# Tuning a nanobody against heat shock protein 15

The starting design is a 115-residue nanobody that rests all three CDR loops against heat shock protein 15 from Bacteroidota. Every structure and binding change here comes from computation, with nothing measured in the lab.

Target sequence: MRLDKFLWSVRLFKTRSIATDECKKSRVKVNGLIAKPSKEINNSDIIEIKYHLYTKTIRIIAIPTQRISAKLVNDFILDITPVEEYAKLDMIRENTSTYKPKWKGRPTKKDRRNIDEFFTNLPKN

Starting nanobody: QVQLQESGGGLVQAGGSLRLSCAVSGIIFKDLFLYWYRQAPGKQRELVAIITKGGTIQYADSAKGRFTISRDNTKNTVYLQMDNLKPEDTAVYYCNALNYYGEYWGQGTQVTVSS

Predicted starting complex, target first:
Amino acid sequence: MRLDKFLWSVRLFKTRSIATDECKKSRVKVNGLIAKPSKEINNSDIIEIKYHLYTKTIRIIAIPTQRISAKLVNDFILDITPVEEYAKLDMIRENTSTYKPKWKGRPTKKDRRNIDEFFTNLPKN
Amino acid sequence: QVQLQESGGGLVQAGGSLRLSCAVSGIIFKDLFLYWYRQAPGKQRELVAIITKGGTIQYADSAKGRFTISRDNTKNTVYLQMDNLKPEDTAVYYCNALNYYGEYWGQGTQVTVSS
């Protein structure tokens, strides 16, 4: 399966076009190397996704045949992002008066996805 | 210490059946993503089947319709039921487990299918 289709299929990006564009912008690595949208992915591959404020790291558990429902995502990817990356988001919240944390301590996987969607939609400076 | 111990391999006639077992200790079994791989002499190790902690199952094309992966969380064991065995199924079969902290391999069990 192509990298861009996989990223869309496991709901890491909202659309295939967004997934393709993020790969073209050199924001996605497979096993430590910047990867083209057409890169063939395999089980156990490690994918790094550079968002505006942090880098998400996932391991591939299984490769879906089609876009999967949100409740199945955790059967296909494992989030192995270092805790320090999520700590960057906490420091940004503490430094901005317009954003208040929804949680204390370690964020849930749902909270991390909501954060990613929020920051993915922020304007570039 | 995490241990994965395969059993149930052996010699079987073509068309026969075997059930492989992999007993897991030293780790929380219900949190594992579980895999069977095989490696024939002179060939690369290949995926046979996946069963996730959420119950999602996938098979390689070579295994579809003949092999069945299952797990028993009360016995900390993953199984591979192999039916209608063919000589090309001859390989060392490996149990593999994955969680947040790492990846773990068993030592393998030999399966030999005679014509």

Numbering is sequential along each chain, not by an antibody scheme. In CDR1, F33 packs against the target's loop residue I61, and Y35 hydrogen-bonds to that residue's backbone. In CDR2, T52, T56 and the backbone of G54 hydrogen-bond to D75 on a target helix, with T56 also touching F76. Nearby, the binder's I50 rests on A62 and its Q58 bonds to the backbone of I63. In CDR3, L98 lies against the target's R59 and I61, and Y100 against I80.

Each candidate is built on the parent sequence, meaning the best design so far. Substitutions always refer to the binder.

Candidate 1. The Q58E change seems to hurt predicted binding badly. Q58 hydrogen-bonds to the backbone of the target's I63, but with glutamate the model finds no reliable docking. Glutamate has nearly the same shape yet cannot donate a hydrogen bond, so the lost amide or the added charge is the likely cause.

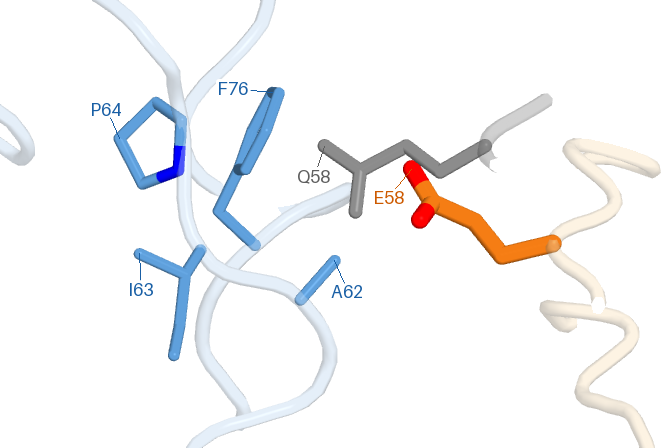
Q58E beside target residues A62, I63, P64 and F76, with the old side chain gray, the new one orange and the target's residues blue. Throughout, dashed lines are the polar contacts of just the one model drawn; only those that persist from model to model count as bonds in the text.

Candidate 2. If I50R and E103L are applied, predicted binding drops sharply. I50 packs against the target's A62, while E103 in CDR3 has no stable contact, and the new complex is too uncertain to interpret. A long, charged arginine may suit that small nonpolar contact poorly, though either substitution could be responsible.

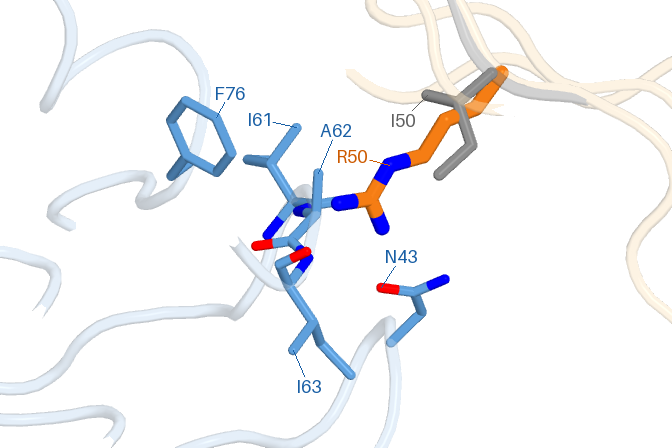
I50R laid onto the parent's pose, near target residues N43, I61, A62 and I63.

Candidate 3. Following F33I, the target is expected to be bound far more weakly than by the parent sequence. The F33 ring lies against the target's I61, and isoleucine yields no dependable pose. Both are hydrophobic, which suggests that the flat shape of the ring matters.

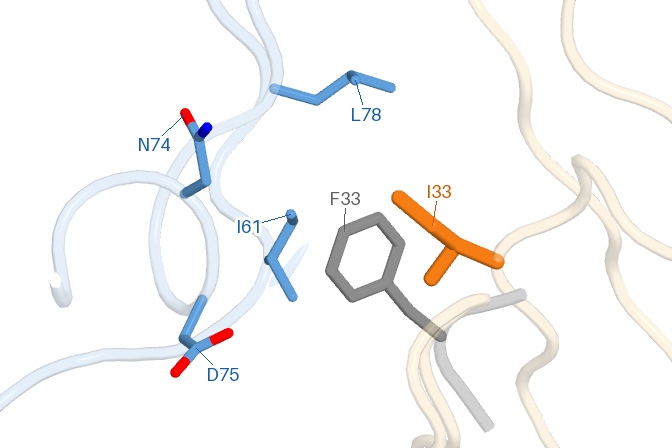
F33I with target residues I61, N74, D75 and L78.

Candidate 4. Relative to the parent sequence, Q58W with Y100A makes the modelled interaction much weaker. The pair replaces the amide that bonds to the target's I63 and removes the ring touching I80. No clear binding arrangement emerges, and the two effects cannot be separated.

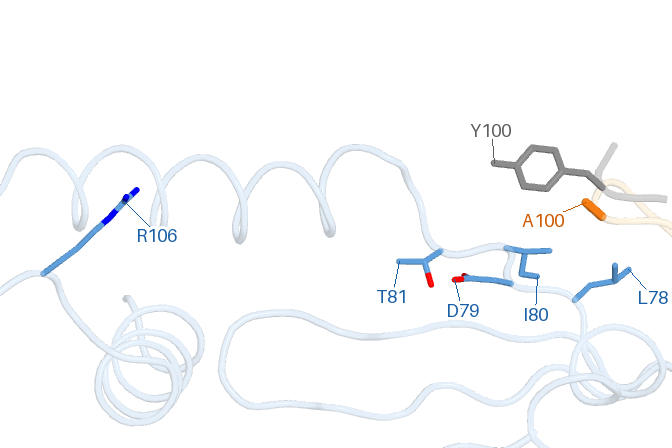
Y100A near target residues L78, D79, I80 and T81.

Candidate 5. With Y100R in place, the target is predicted to be engaged better than by the parent sequence. Tyrosine's packing on the target's I80 gives way to an arginine that only grazes L78. Elsewhere, the binder's F33 gains packing against D75 and T56 loses it. These contacts do not readily explain the gain, but the tyrosine appears dispensable. Y100R joins the parent sequence.

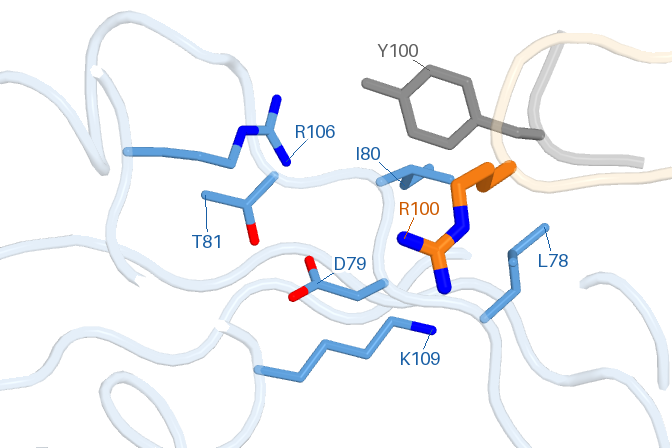
Y100R near target residues L78, D79, I80 and T81.

Candidate 6. The L98E change seems to do great harm to predicted binding. L98 nestles among the target's R59, I61 and L78. Glutamate might in principle pair with R59, but the model cannot place this binder convincingly. Putting a charge beside two hydrophobic side chains probably costs too much.

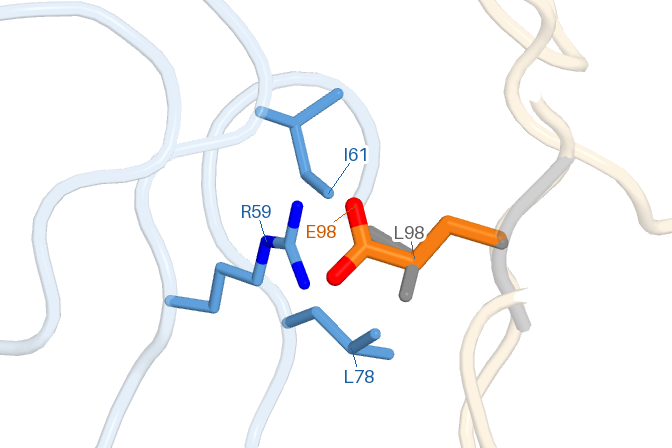
L98E laid onto the parent's pose, with target residues R59, I61 and L78.

Candidate 7. If Y35F and T56I are applied, computed binding goes up. F35 packs against the target's I61 where tyrosine bonded to its backbone. I56 gives up threonine's hydrogen bond to D75 and packs against both D75 and F76, while the binder's I50 also gains contact with I61. Trading two hydroxyls for nonpolar contact plausibly suits this surface, although neither substitution is tested alone. Both are carried forward.

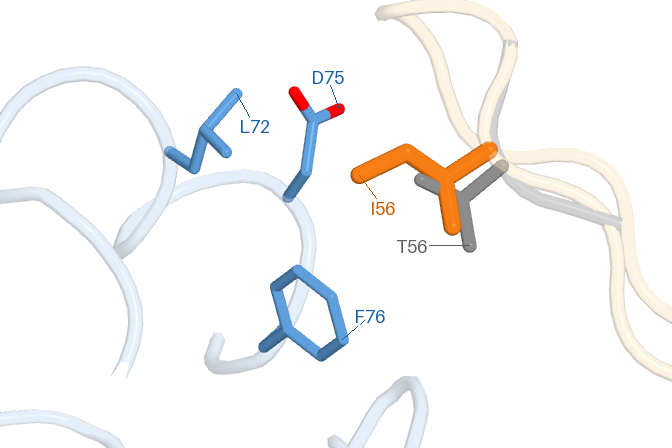
T56I with target residues L72, D75 and F76.

Candidate 8. Following T52F and K53F, the target is expected to be bound far less well than by the parent sequence. T52 both packs against and hydrogen-bonds to the target's D75, while K53 just brushes N74 and D75. With two phenylalanines, the docking becomes uncertain. Losing the hydroxyl and crowding the aspartate are plausible reasons.

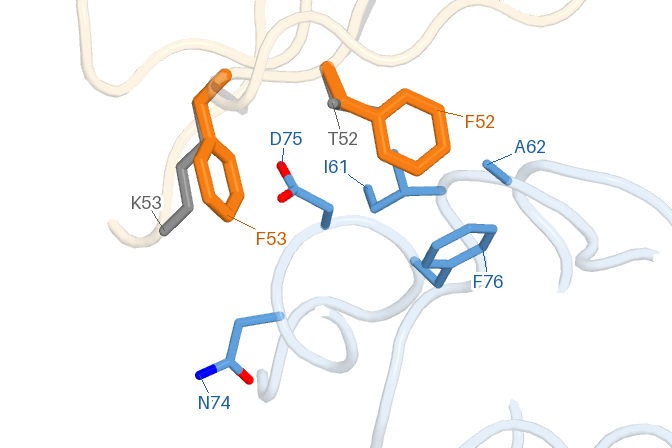
T52F and K53F laid onto the parent's pose, near target residues I61, N74, D75 and F76.

Candidate 9. Relative to the parent sequence, F33I with I50Y makes the predicted interaction far weaker. Both original residues pack on the target's I61, and F33 also touches D75. The binder now sits differently, with I33 skimming I80 and Y50 against L78. F33I is already damaging alone, so this says little about tyrosine at 50.

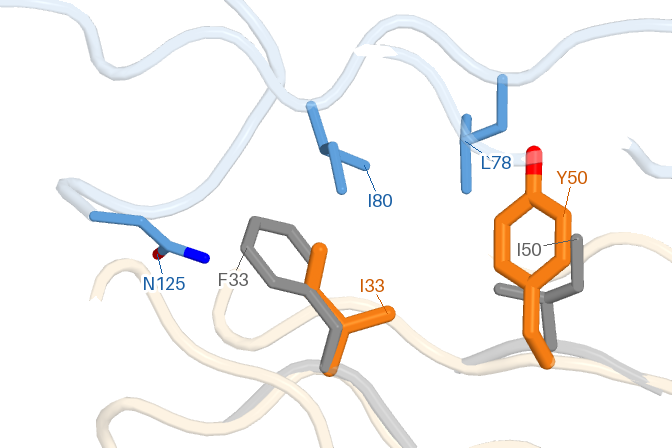
F33I and I50Y, with the old binder laid onto the new pose, near target residues L78, I80 and N125.

Candidate 10. With F33G and Q58F in place, modelled engagement is much poorer than with the parent sequence. Glycine removes the ring touching the target's I61 and D75, and phenylalanine cannot reproduce the Q58 hydrogen bond to I63. Either loss could explain why no trustworthy pose appears.

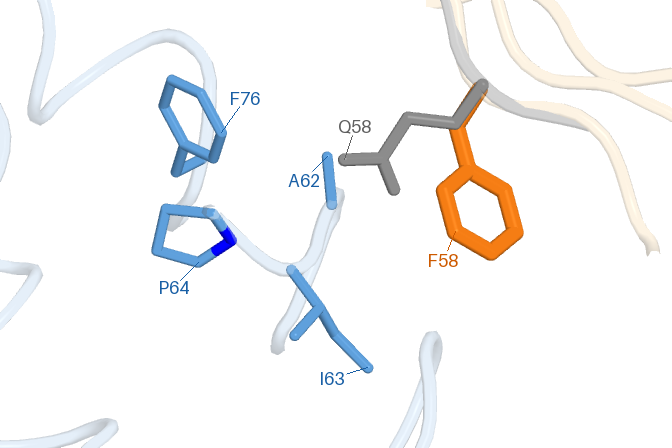
Q58F laid onto the parent's pose, with target residues A62, I63, P64 and F76.

Candidate 11. The T52K and L98K changes seem to hurt predicted binding severely. One replaces the hydroxyl bonded to the target's D75, the other a leucine resting on R59 and L78, and the model no longer settles on a complex. Lysine may be too long at 52 despite its complementary charge, or may be repelled by R59 at 98.

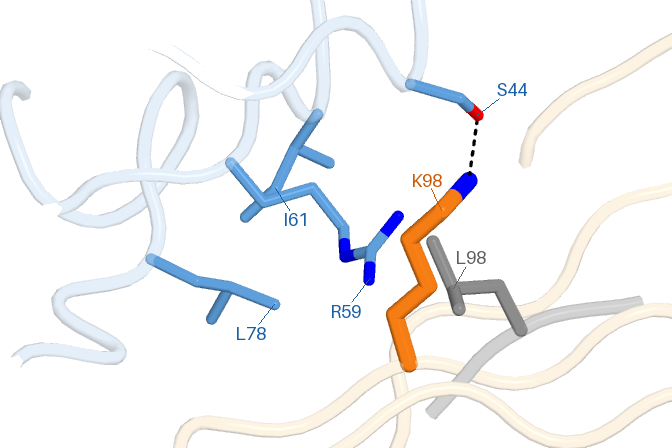
L98K with target residues S44, R59, I61 and L78.

Candidate 12. If F33H and T52S are applied, binding is predicted to rise. H33 keeps a flat ring against the target's I61 but drops the contact with D75. S52 retains both the hydrogen bond and the packing with D75. Slightly smaller side chains may fit more comfortably, though the contacts show no obvious gain and the credit cannot be divided. Both enter the parent sequence.

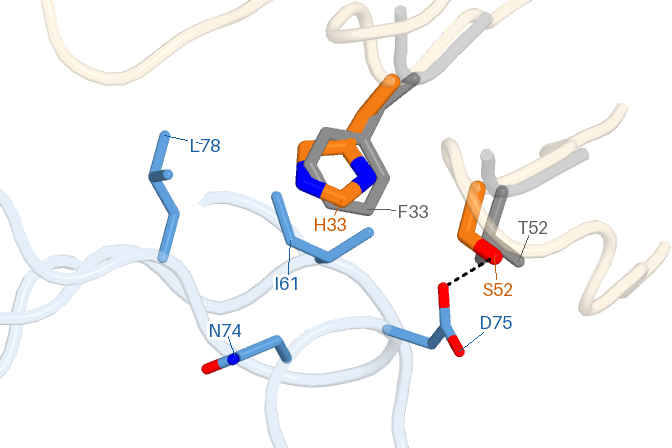
F33H and T52S with target residues I61, N74, D75 and L78.

Candidate 13. Following S52G and I57V, the target is expected to be held much more weakly than by the parent sequence. Glycine loses serine's hydrogen bond and hardly reaches the target's D75. New backbone bonds to D75 from the binder's G55 and I56 do not compensate. Position 57 has no lasting contact before or after, so the missing hydroxyl is the likelier cause.

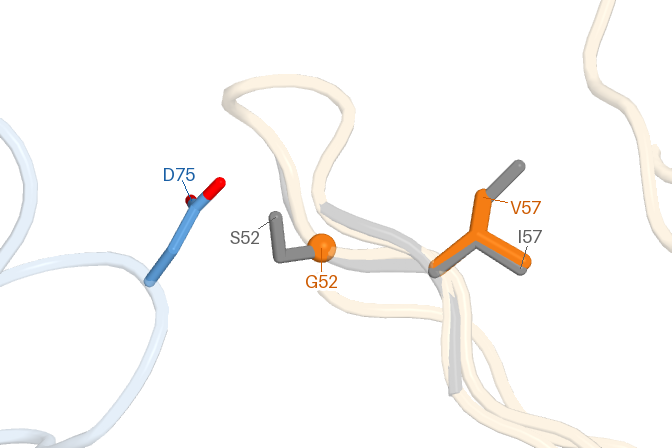
S52G and I57V, with the old binder laid onto the new pose, beside target residue D75.

Candidate 14. Relative to the parent sequence, I50T with E103D leaves the computed interaction about as strong. I50 by now touches the target's N43, I61 and A62, whereas threonine keeps only I61. E103 has come to form a salt bridge with R59, which aspartate preserves, and the binder's framework Y37 gains a hydrogen bond to S44. Losses and gains may cancel, and neither substitution is kept.

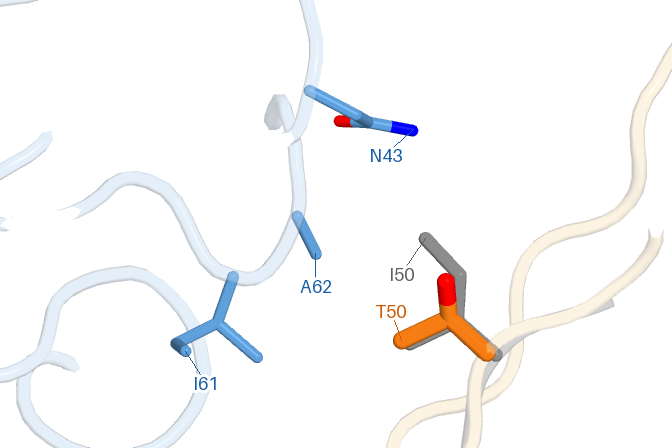
I50T with target residues N43, I61 and A62.

Candidate 15. With I50N and K53N in place, predicted engagement falls far below that of the parent sequence. N50 exchanges packing on the target's N43, I61 and A62 for a hydrogen bond to the I61 backbone, and the binder's Q58 gains one to N43. Position 53 stays in glancing contact with N74 and D75. The lost packing is the likelier problem: threonine at 50, also polar, at least keeps a branched side chain against I61.

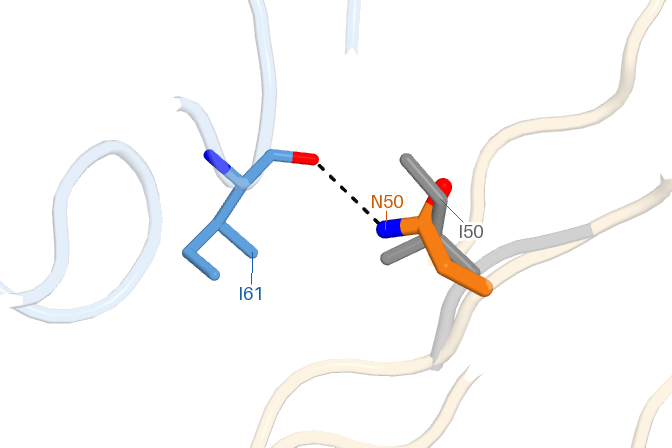
I50N, with the old binder laid onto the new pose, beside target residue I61.

Candidate 16. The S52H change seems to weaken predicted binding greatly. Serine fits against the target's D75 and bonds to it, while histidine leaves the binder without a credible pose. Histidine can donate a hydrogen bond too, so its size or geometry is probably the obstacle.

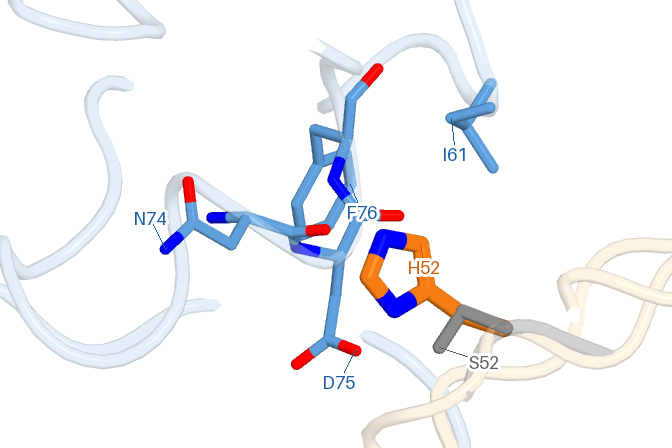
S52H laid onto the parent's pose, near target residues I61, N74, D75 and F76.

Candidate 17. If S52T and Q58K are applied, modelled binding goes down steeply. The parent's S52 bonds to the target's D75, and its Q58 touches A62 and bonds to I63, but this candidate's placement is unresolved. Threonine at 52 docks well in earlier parents, so suspicion falls mainly on the lysine.

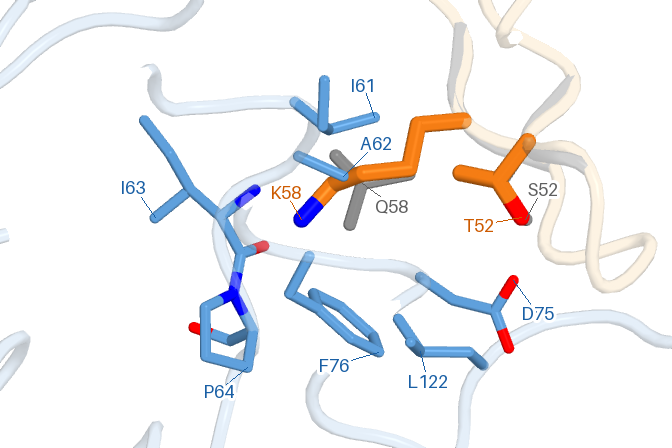
Q58K and S52T laid onto the parent's pose, near target residues A62, I63, D75 and F76.

The best design is candidate 12, which carries F33H, Y35F, T52S, T56I and Y100R. It has a confidently modelled interface and is predicted to bind far better than the start.

Final nanobody: QVQLQESGGGLVQAGGSLRLSCAVSGIIFKDLHLFWYRQAPGKQRELVAIISKGGIIQYADSAKGRFTISRDNTKNTVYLQMDNLKPEDTAVYYCNALNRYGEYWGQGTQVTVSS

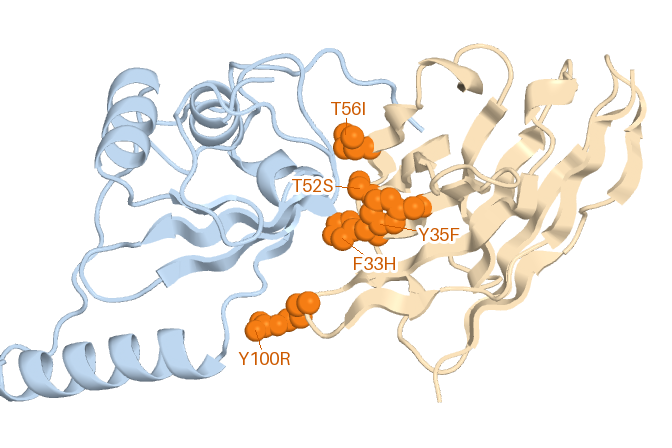
The whole final complex, with the target pale blue, the binder pale orange and side chains that differ from the start as orange spheres.

The predictions favor a binder that packs closely around the target's I61. That means a flat ring at 33, phenylalanine at 35, a compact branched residue such as isoleucine at 50, and leucine at 98, which also reaches R59 and L78. At the target's helix, they favor a small hydroxyl side chain at 52 bonding to D75, backed by the G54 backbone, with isoleucine at 56 covering D75 and F76. The support for F35 and I56 is shared, as is that for H33 and S52.

Around this core, the modelled interface keeps glutamine at 58 for the target's I63 backbone and an acidic residue at 103 for R59, while framework Y37 and L47 meet N43. Arginine is preferred to tyrosine at 100, despite making little contact.

The clearest things to avoid, each predicted to be costly alone, are isoleucine at 33, histidine at 52 and glutamate at 58 or 98. Paired substitutions also caution against glycine at 33 or 52, large residues at 52, arginine or asparagine at 50, lysine at 98, and other replacements for Q58.